Editing a minibinder against the mRNA interferase RelE/StbE

The target is the mRNA interferase RelE/StbE from Hyphomicrobiales.

Target sequence: MKTVTYTSAALADLAKHRNRAAKIMDKVERYAADGLGNVKQLTGSPAKRLRVGDFRVIFEETATTITVSRIAPRGGIYD

Starting binder sequence: SLDEQLRIQRIVESIFYFEERVRRLRRRAGPEGREVFRAIERTAERLLQLFLANRKNPRRRRRIEAEMIAFMARHEEFLEREERRQ

Predicted structure:
Amino acid sequence: MKTVTYTSAALADLAKHRNRAAKIMDKVERYAADGLGNVKQLTGSPAKRLRVGDFRVIFEETATTITVSRIAPRGGIYD
Amino acid sequence: SLDEQLRIQRIVESIFYFEERVRRLRRRAGPEGREVFRAIERTAERLLQLFLANRKNPRRRRRIEAEMIAFMARHEEFLEREERRQ
């Protein structure tokens, strides 16, 4: 299971959408454990996005870690 | 430090899950119970915003963190009891 870390920006993003934060965090933990989730790599970037309902979780992944950098609603540049 | 970064993450995660528990109870509560749960939610949100606003000041951050932990602990038995009624 990979270690999940959230940046300051990602924690602030979660706080803006606090009524979804528990669901978002659960989906990130599931991906970290099982590799399950709707994931794509962003064009021109090492970053990936995980779809969680109306939100996209932007993260970078190594063999042992997941680092979440942003959480954004659908319809933006991270779609 | 890495230890301090993980500490910040954990308290923020804890308050998010705490709020979700309270929100679930509020959705099922009658009118009187809703106000109790709303008050708890408002306090949780206030503490979180205060914590985030002060996260770069270790002394203030730790003081607010202690307040958050005490707040959640004070309500734990009440929430567990209300959850069993579901």

All structures and binding changes described here are computed predictions, with nothing measured in a laboratory.

What does Glu19Gln, in the binder's first helix, do to the starting design? The edit is computed to be unfavorable. Glu19 forms a salt bridge with the target's Arg18, and with glutamine there the binder cannot be placed reliably. Glutamine is similar in size but neutral, so the lost charge probably matters in this setting. The starting design remains the parent, the best design so far and the one that receives the next edit.

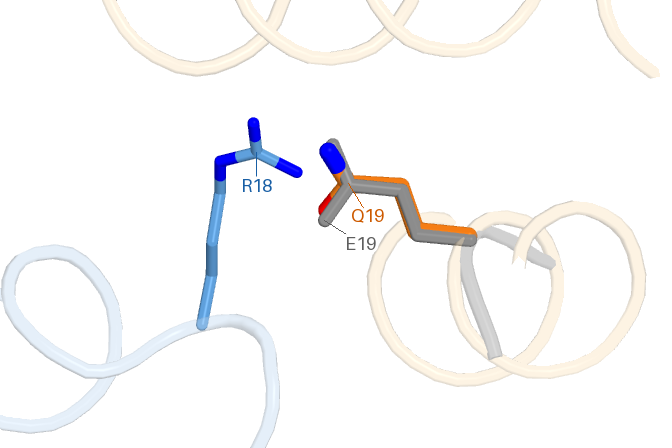
Glu19Gln beside the target's Arg18, with the candidate laid onto the parent's pose, the old side chain gray, the new one orange and the target blue. Throughout, dashed lines are the polar contacts of just the one model drawn; some don't hold up in repeat predictions, and the text doesn't count them.

How does a candidate with Ser1Ile, at the binder's tip, and Met72Glu, in its third helix, compare? It is computed to be favorable and becomes the parent. Neither position has a consistent contact with the target before or after, so the contacts do not explain the gain.

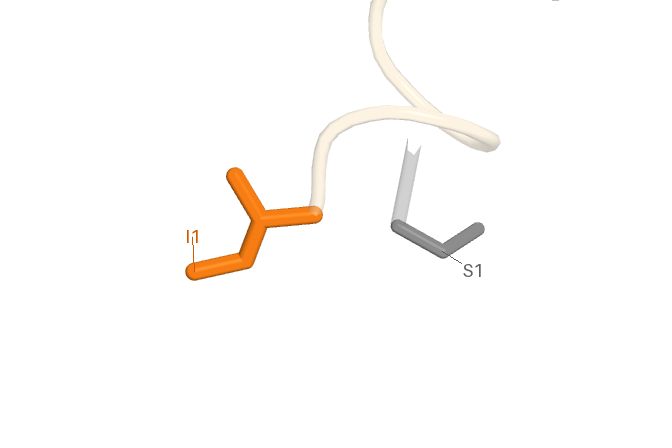
Ser1Ile, with no target residue near enough to be drawn.

What happens when the first helix takes Tyr17His and Arg23Tyr? The pair is computed to be strongly unfavorable and is dropped. Tyr17 lies against the target's Ala22 and Met25 and hydrogen bonds to its Asp26, while Arg23 only grazes the target's Asn19. The candidate has no dependable pose. The shorter histidine may be unable to cover that surface and also reach the aspartate, though either edit could be responsible.

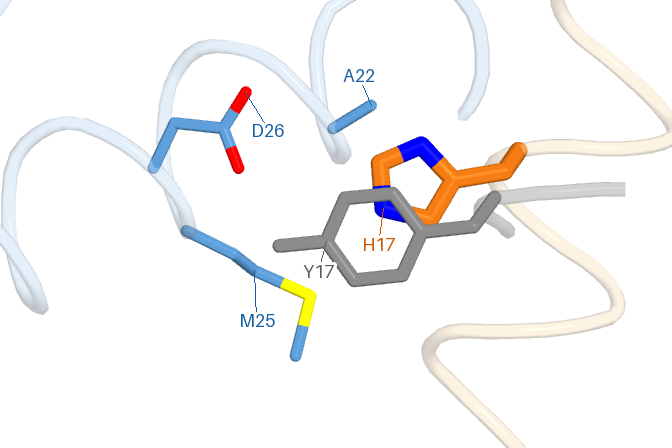
Tyr17His with the target's Ala22, Met25 and Asp26.

How do Ile8Lys and Glu19Thr fare in the same helix? They are computed to be unfavorable by a wide margin, so the parent stands. Ile8 is in marginal contact with the target's Leu11, as is Glu19 with the target's Arg18 in this parent. The new contacts are uncertain, but a charge near a leucine and the loss of an acid near an arginine are both plausible costs.

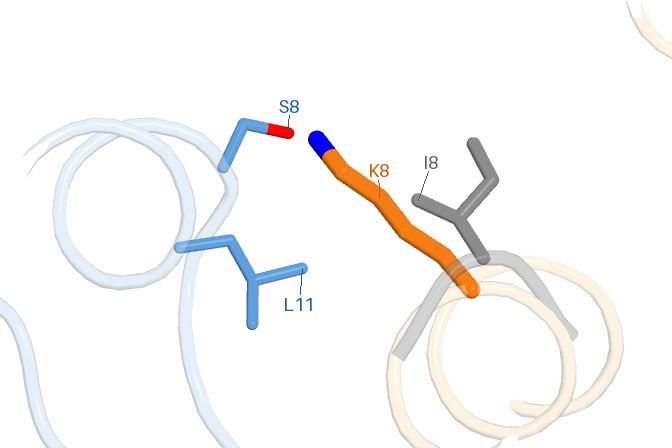
Ile8Lys, laid onto the parent's pose, near the target's Ser8 and Leu11.

What follows from combining Arg23Met with Glu45Lys in the second helix? The result is computed to be strongly unfavorable, and neither edit is kept. Arg23 just brushes the target's Asn19, whereas Glu45 rests against the target's Arg18 and forms a salt bridge with it. No trustworthy complex emerges for the candidate. Lysine would turn that attraction into repulsion, making it the likelier cause.

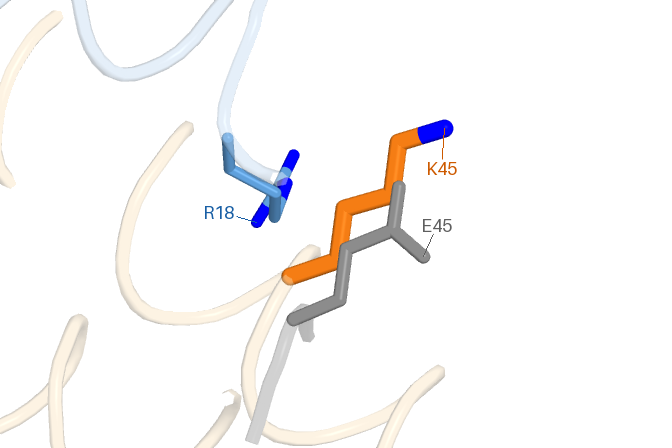
Glu45Lys beside the target's Arg18.

Does Phe16Trp with Glu45Gln help or hurt? This candidate is computed to be highly unfavorable and is set aside. Phe16 sits among the target's Leu14, Ala15, Arg18, Ala21 and Met25, and the larger tryptophan may not fit there. Glutamine also gives up the salt bridge from Glu45 to the target's Arg18. With both changed and the pose unresolved, crowding remains an inference.

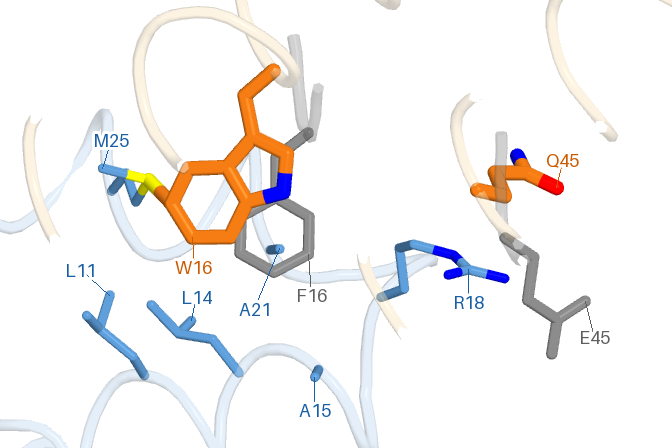
Phe16Trp and Glu45Gln with the target's Leu11, Leu14, Ala15, Arg18, Ala21 and Met25.

What about Glu45Asn alone? It is computed to be favorable and is carried forward. Asparagine stays against the target's Arg18 and replaces the salt bridge with a hydrogen bond, while the binder's Glu19 regains its own salt bridge to that arginine. Position 45 therefore needs no negative charge. One reading is that the arginine is better served by an acid and a neutral partner than by competing acids.

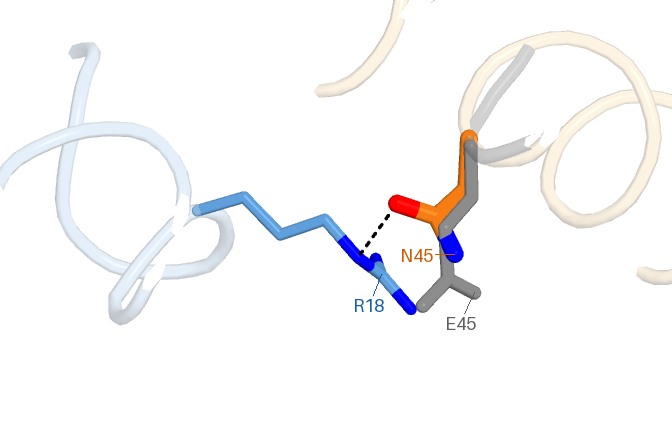
Glu45Asn next to the target's Arg18.

How does this parent respond to Gln5Glu and Arg23Gln, both in the first helix? The combination is computed to be strongly unfavorable and is discarded. Gln5 skims the target's Tyr6, Thr7, Ser8 and Leu11, and Arg23 now leans on the target's Asn19. The candidate's placement is uncertain. Glutamate lacks glutamine's side-chain hydrogen bond donor, and both edits make the binder more negative, but the contacts single out no cause.

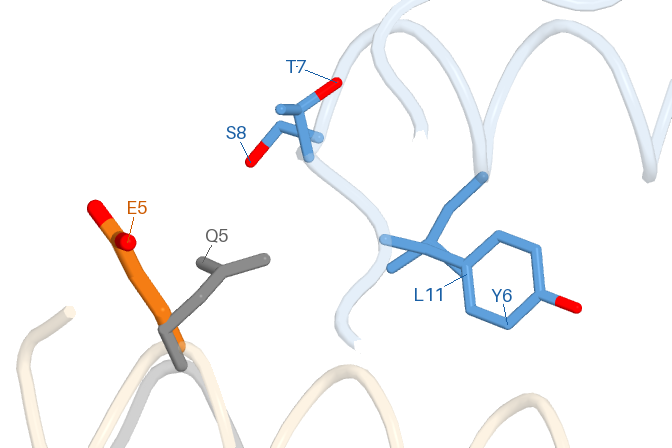
Gln5Glu with the target's Tyr6, Thr7, Ser8 and Leu11.

What is the effect of Gln9Trp with Glu13Ile, one helical turn apart? It is computed to be very unfavorable, leaving the parent in place. Gln9 hydrogen bonds to the backbone of the target's Val4 and Tyr6 and lies along Thr5 and Tyr6 of that strand. Glu13 touches the target's Met25, close to its Glu29. The candidate finds no reliable pose. Tryptophan is bulky and cannot both donate and accept hydrogen bonds as an amide does, so it may break the hold on the strand.

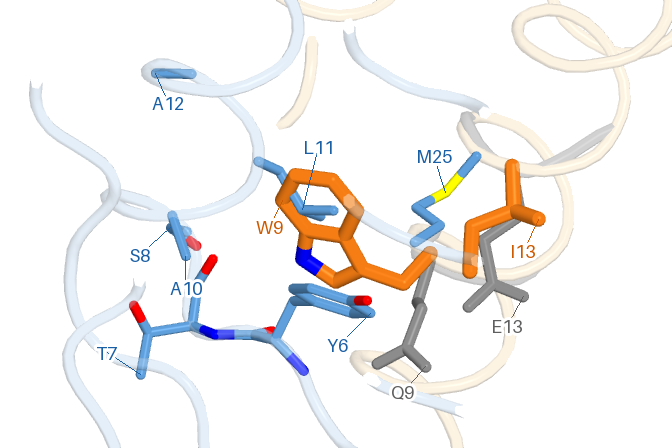
Gln9Trp and Glu13Ile, laid onto the parent's pose, with target residues including Tyr6, Leu11 and Met25.

Where do Glu13Met and Glu20Ile, both in the first helix, leave the design? They are computed to be strongly unfavorable and are not adopted. Met13 still meets the target's Met25, Ile20 still meets its Ala22, and the binder's Leu48 gains contact with the target's Ala15. However, the binder's Phe16 loses the target's Arg18 and Ala21, and its Tyr17 loses the target's Ala22. The edits seem to keep their own partners while displacing the central aromatic residues.

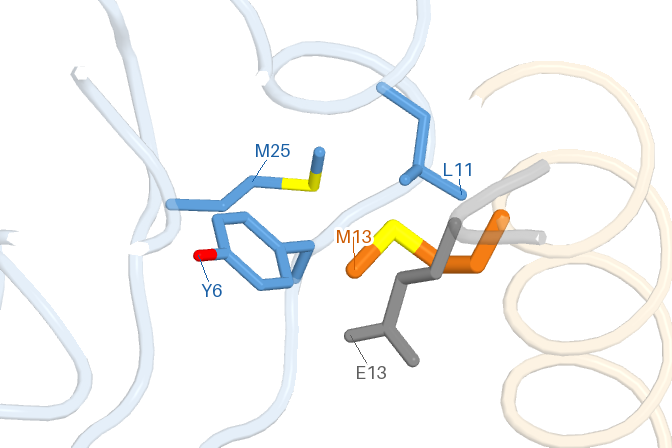
Glu13Met with the target's Tyr6, Leu11 and Met25.

What if the second helix receives Asn45Lys and Leu48Phe? The candidate is computed to be highly unfavorable, and the parent is retained. Asn45 hydrogen bonds to the target's Arg18, and Leu48 only just reaches its Ala15; the new side chains cannot be placed with confidence. As before, lysine at 45 would set a positive charge beside the arginine, though the bulkier phenylalanine may also contribute.

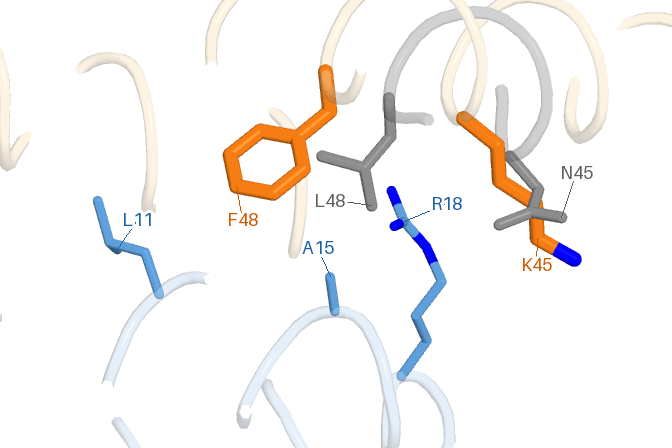
Asn45Lys and Leu48Phe with the target's Leu11, Ala15 and Arg18.

How does Glu13Ile do by itself? It is computed to be favorable and joins the parent. Isoleucine keeps the contact with the target's Met25, adds its Tyr6, and removes a negative charge from beside its Glu29. The binder's Gln9 shifts its side-chain packing from the target's Tyr6 to Leu11. Nonpolar contact and relief of repulsion probably both help. This also points to Gln9Trp as the damaging half of the earlier pair.

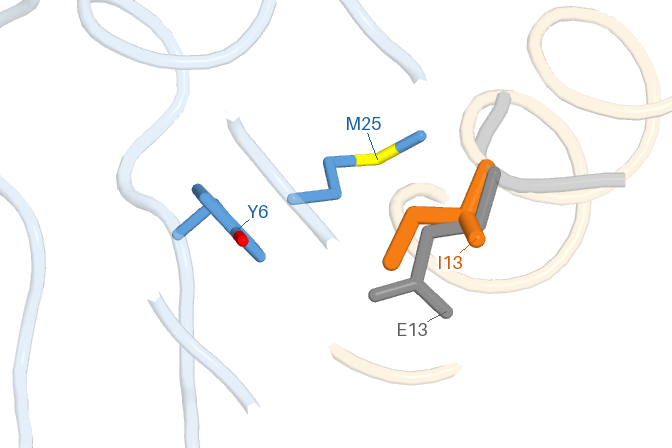
Glu13Ile with the target's Tyr6 and Met25.

What comes of Gln5His together with Pro58Arg in the third helix? The pair is computed to be favorable, and both edits are kept. In this parent Gln5 hydrogen bonds to the target's Ser8 and to the backbone of its Tyr6. Histidine preserves the backbone bond and trades Ser8 for contact with the target's Thr7, while the binder's Gln9 loses the target's Leu11. Position 58 has no lasting contact either way, but replacing proline might steady its helix, so the credit cannot be assigned.

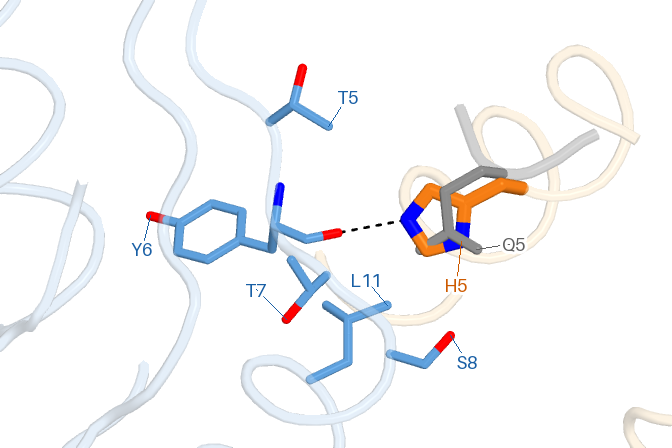
Gln5His with the target's Thr5, Tyr6, Thr7, Ser8 and Leu11.

What do the smaller side chains of Phe16Leu and Glu20Asp bring? Together they are computed to be favorable, giving a new parent. Leu16 retains the target's Leu14, Arg18, Ala21 and Met25 but not Ala15, which the binder's Leu48 now covers. Asp20 keeps the contact with the target's Ala22. The binder's Gln9 recovers the target's Leu11, although the binder's Arg23 comes near the like charge of the target's Arg18. Less bulk may let the helices settle more closely, but neither edit is tested alone.

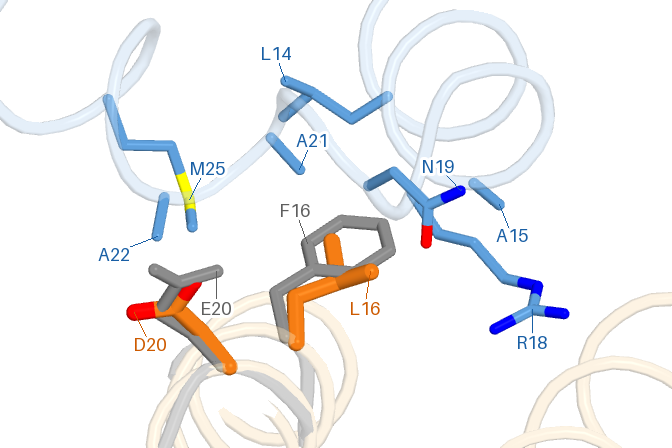
Phe16Leu and Glu20Asp with target residues including Leu14, Ala15, Arg18, Ala21, Ala22 and Met25.

How does Arg23Ser affect predicted binding? It is computed to be roughly neutral, so the parent keeps arginine. Arg23 touches and hydrogen bonds to the target's Asn19 but sits near its Arg18, whereas serine makes no persistent contact. Losing a useful bond and losing a repulsion may cancel out.

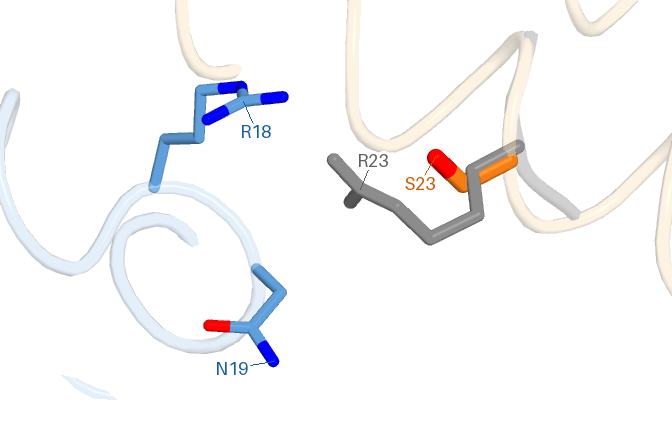
Arg23Ser near the target's Arg18 and Asn19.

What happens with Leu16Arg and Arg23Ile? They are computed to be strongly unfavorable and are left behind. Leu16 occupies the largely nonpolar patch around the target's Leu14, Ala21 and Met25, and isoleucine cannot supply Arg23's hydrogen bond to the target's Asn19. The candidate has no well-defined pose. Since serine is tolerated at 23, the likelier problem is a long, charged arginine forced into that patch.

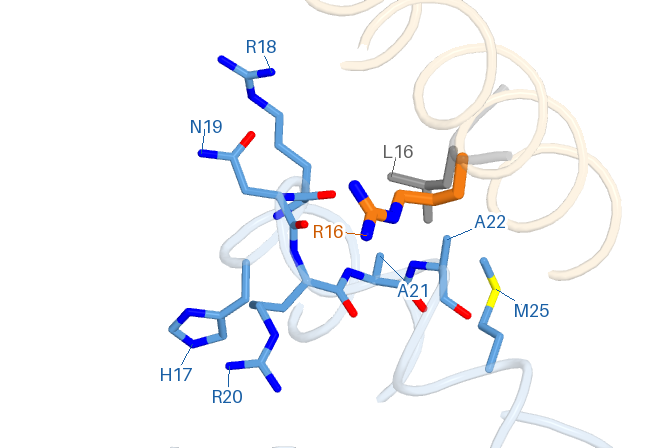
Leu16Arg, laid onto the parent's pose, with target residues including Arg18, Ala21, Ala22 and Met25.

How does Glu19Gln behave when paired with Asn45Trp? The candidate is computed to be about level with the parent and does not replace it. Both new side chains lie against the target's Arg18, but the salt bridge and hydrogen bond are gone, as is the close approach of the binder's Arg23 to that arginine. Glu19Gln alone was unfavorable in the starting design, so either tryptophan's broad ring compensates or the intervening edits make the charge less important.

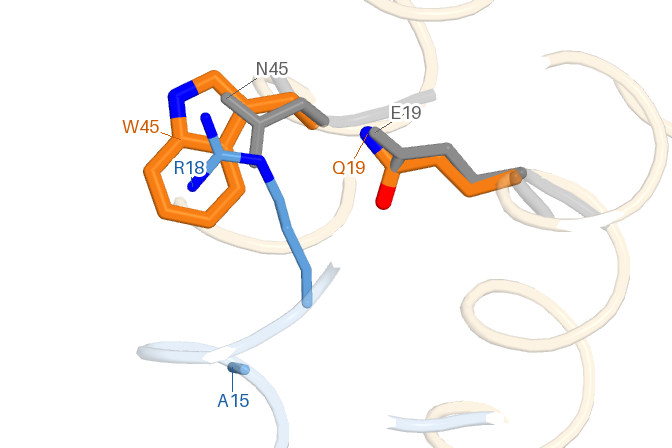
Glu19Gln and Asn45Trp with the target's Ala15 and Arg18.

What is the result of Asp20Asn in the first helix? It is computed to make little difference, and aspartate stays. Both side chains rest on the target's Ala22. They are alike in shape, and alanine offers no charge to pair with, which suggests that size counts for more than charge here.

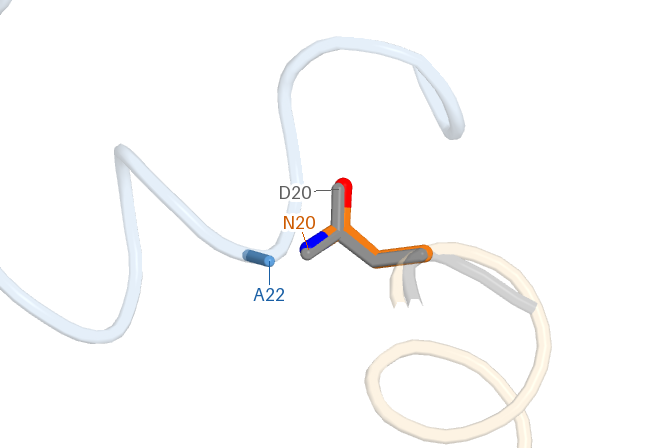
Asp20Asn beside the target's Ala22.

How does Asn45Thr in the second helix compare with the parent? It is computed to be essentially neutral, so the parent is unchanged. Like asparagine, threonine touches the target's Arg18 and hydrogen bonds to it, so a small hydroxyl appears able to stand in for the amide. The binder's Arg23 is no longer close to that arginine, with no evident benefit.

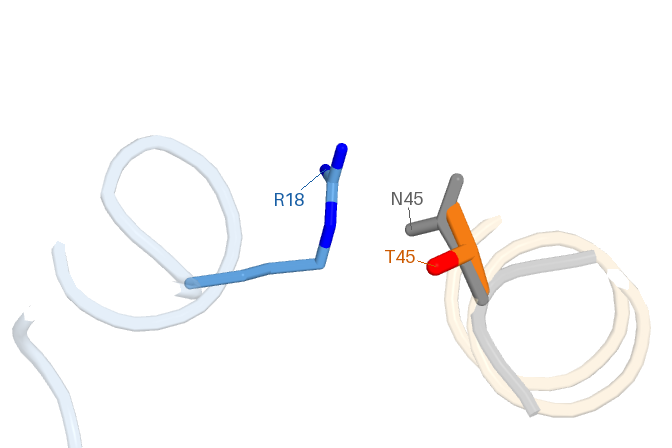
Asn45Thr beside the target's Arg18.

The best design overall is the parent produced by Phe16Leu and Glu20Asp, which also carries Ser1Ile, Gln5His, Glu13Ile, Glu45Asn, Pro58Arg and Met72Glu. Its binding is computed to be far more favorable than that of the starting design, and its interface is predicted with confidence.

Final binder sequence: ILDEHLRIQRIVISILYFEDRVRRLRRRAGPEGREVFRAIERTANRLLQLFLANRKNRRRRRRIEAEMIAFEARHEEFLEREERRQ

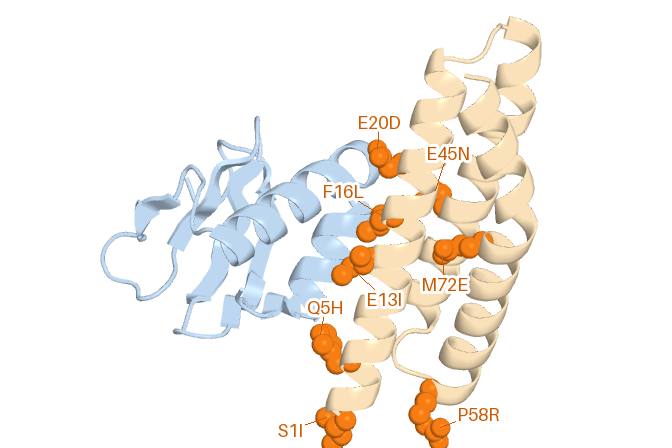
The whole final complex, with the target pale blue, the binder pale orange and the side chains that differ from the start as orange spheres.

The predictions favor a binder whose first helix carries most of the interface. At one end, His5 and Gln9 hydrogen bond to the backbone of the target's strand. In the middle, Val12, Ile13 and Leu16 supply moderately sized nonpolar side chains to the target's Tyr6, Leu11, Leu14, Ala21 and Met25, and Tyr17 adds a ring against the target's Ala22 and Met25 and a hydrogen bond to its Asp26. Binder position 20 does well with a short polar residue, charged or not, and position 23 can give up its contacts at little cost. The target's Arg18 is well served by the binder's Glu19 and a small neutral hydrogen bonding partner at 45, either asparagine or threonine, with Leu48 covering the target's Ala15 nearby.

The predictions disfavor glutamate at binder position 13, near the target's Glu29, and removing the charge at 19 by itself was unfavorable in the starting design. On the weaker evidence of paired edits, they also argue against tryptophan at 9 or 16, positive charge at 8, 16 or 45, glutamate at 5, histidine at 17, and methionine at 13 combined with isoleucine at 20.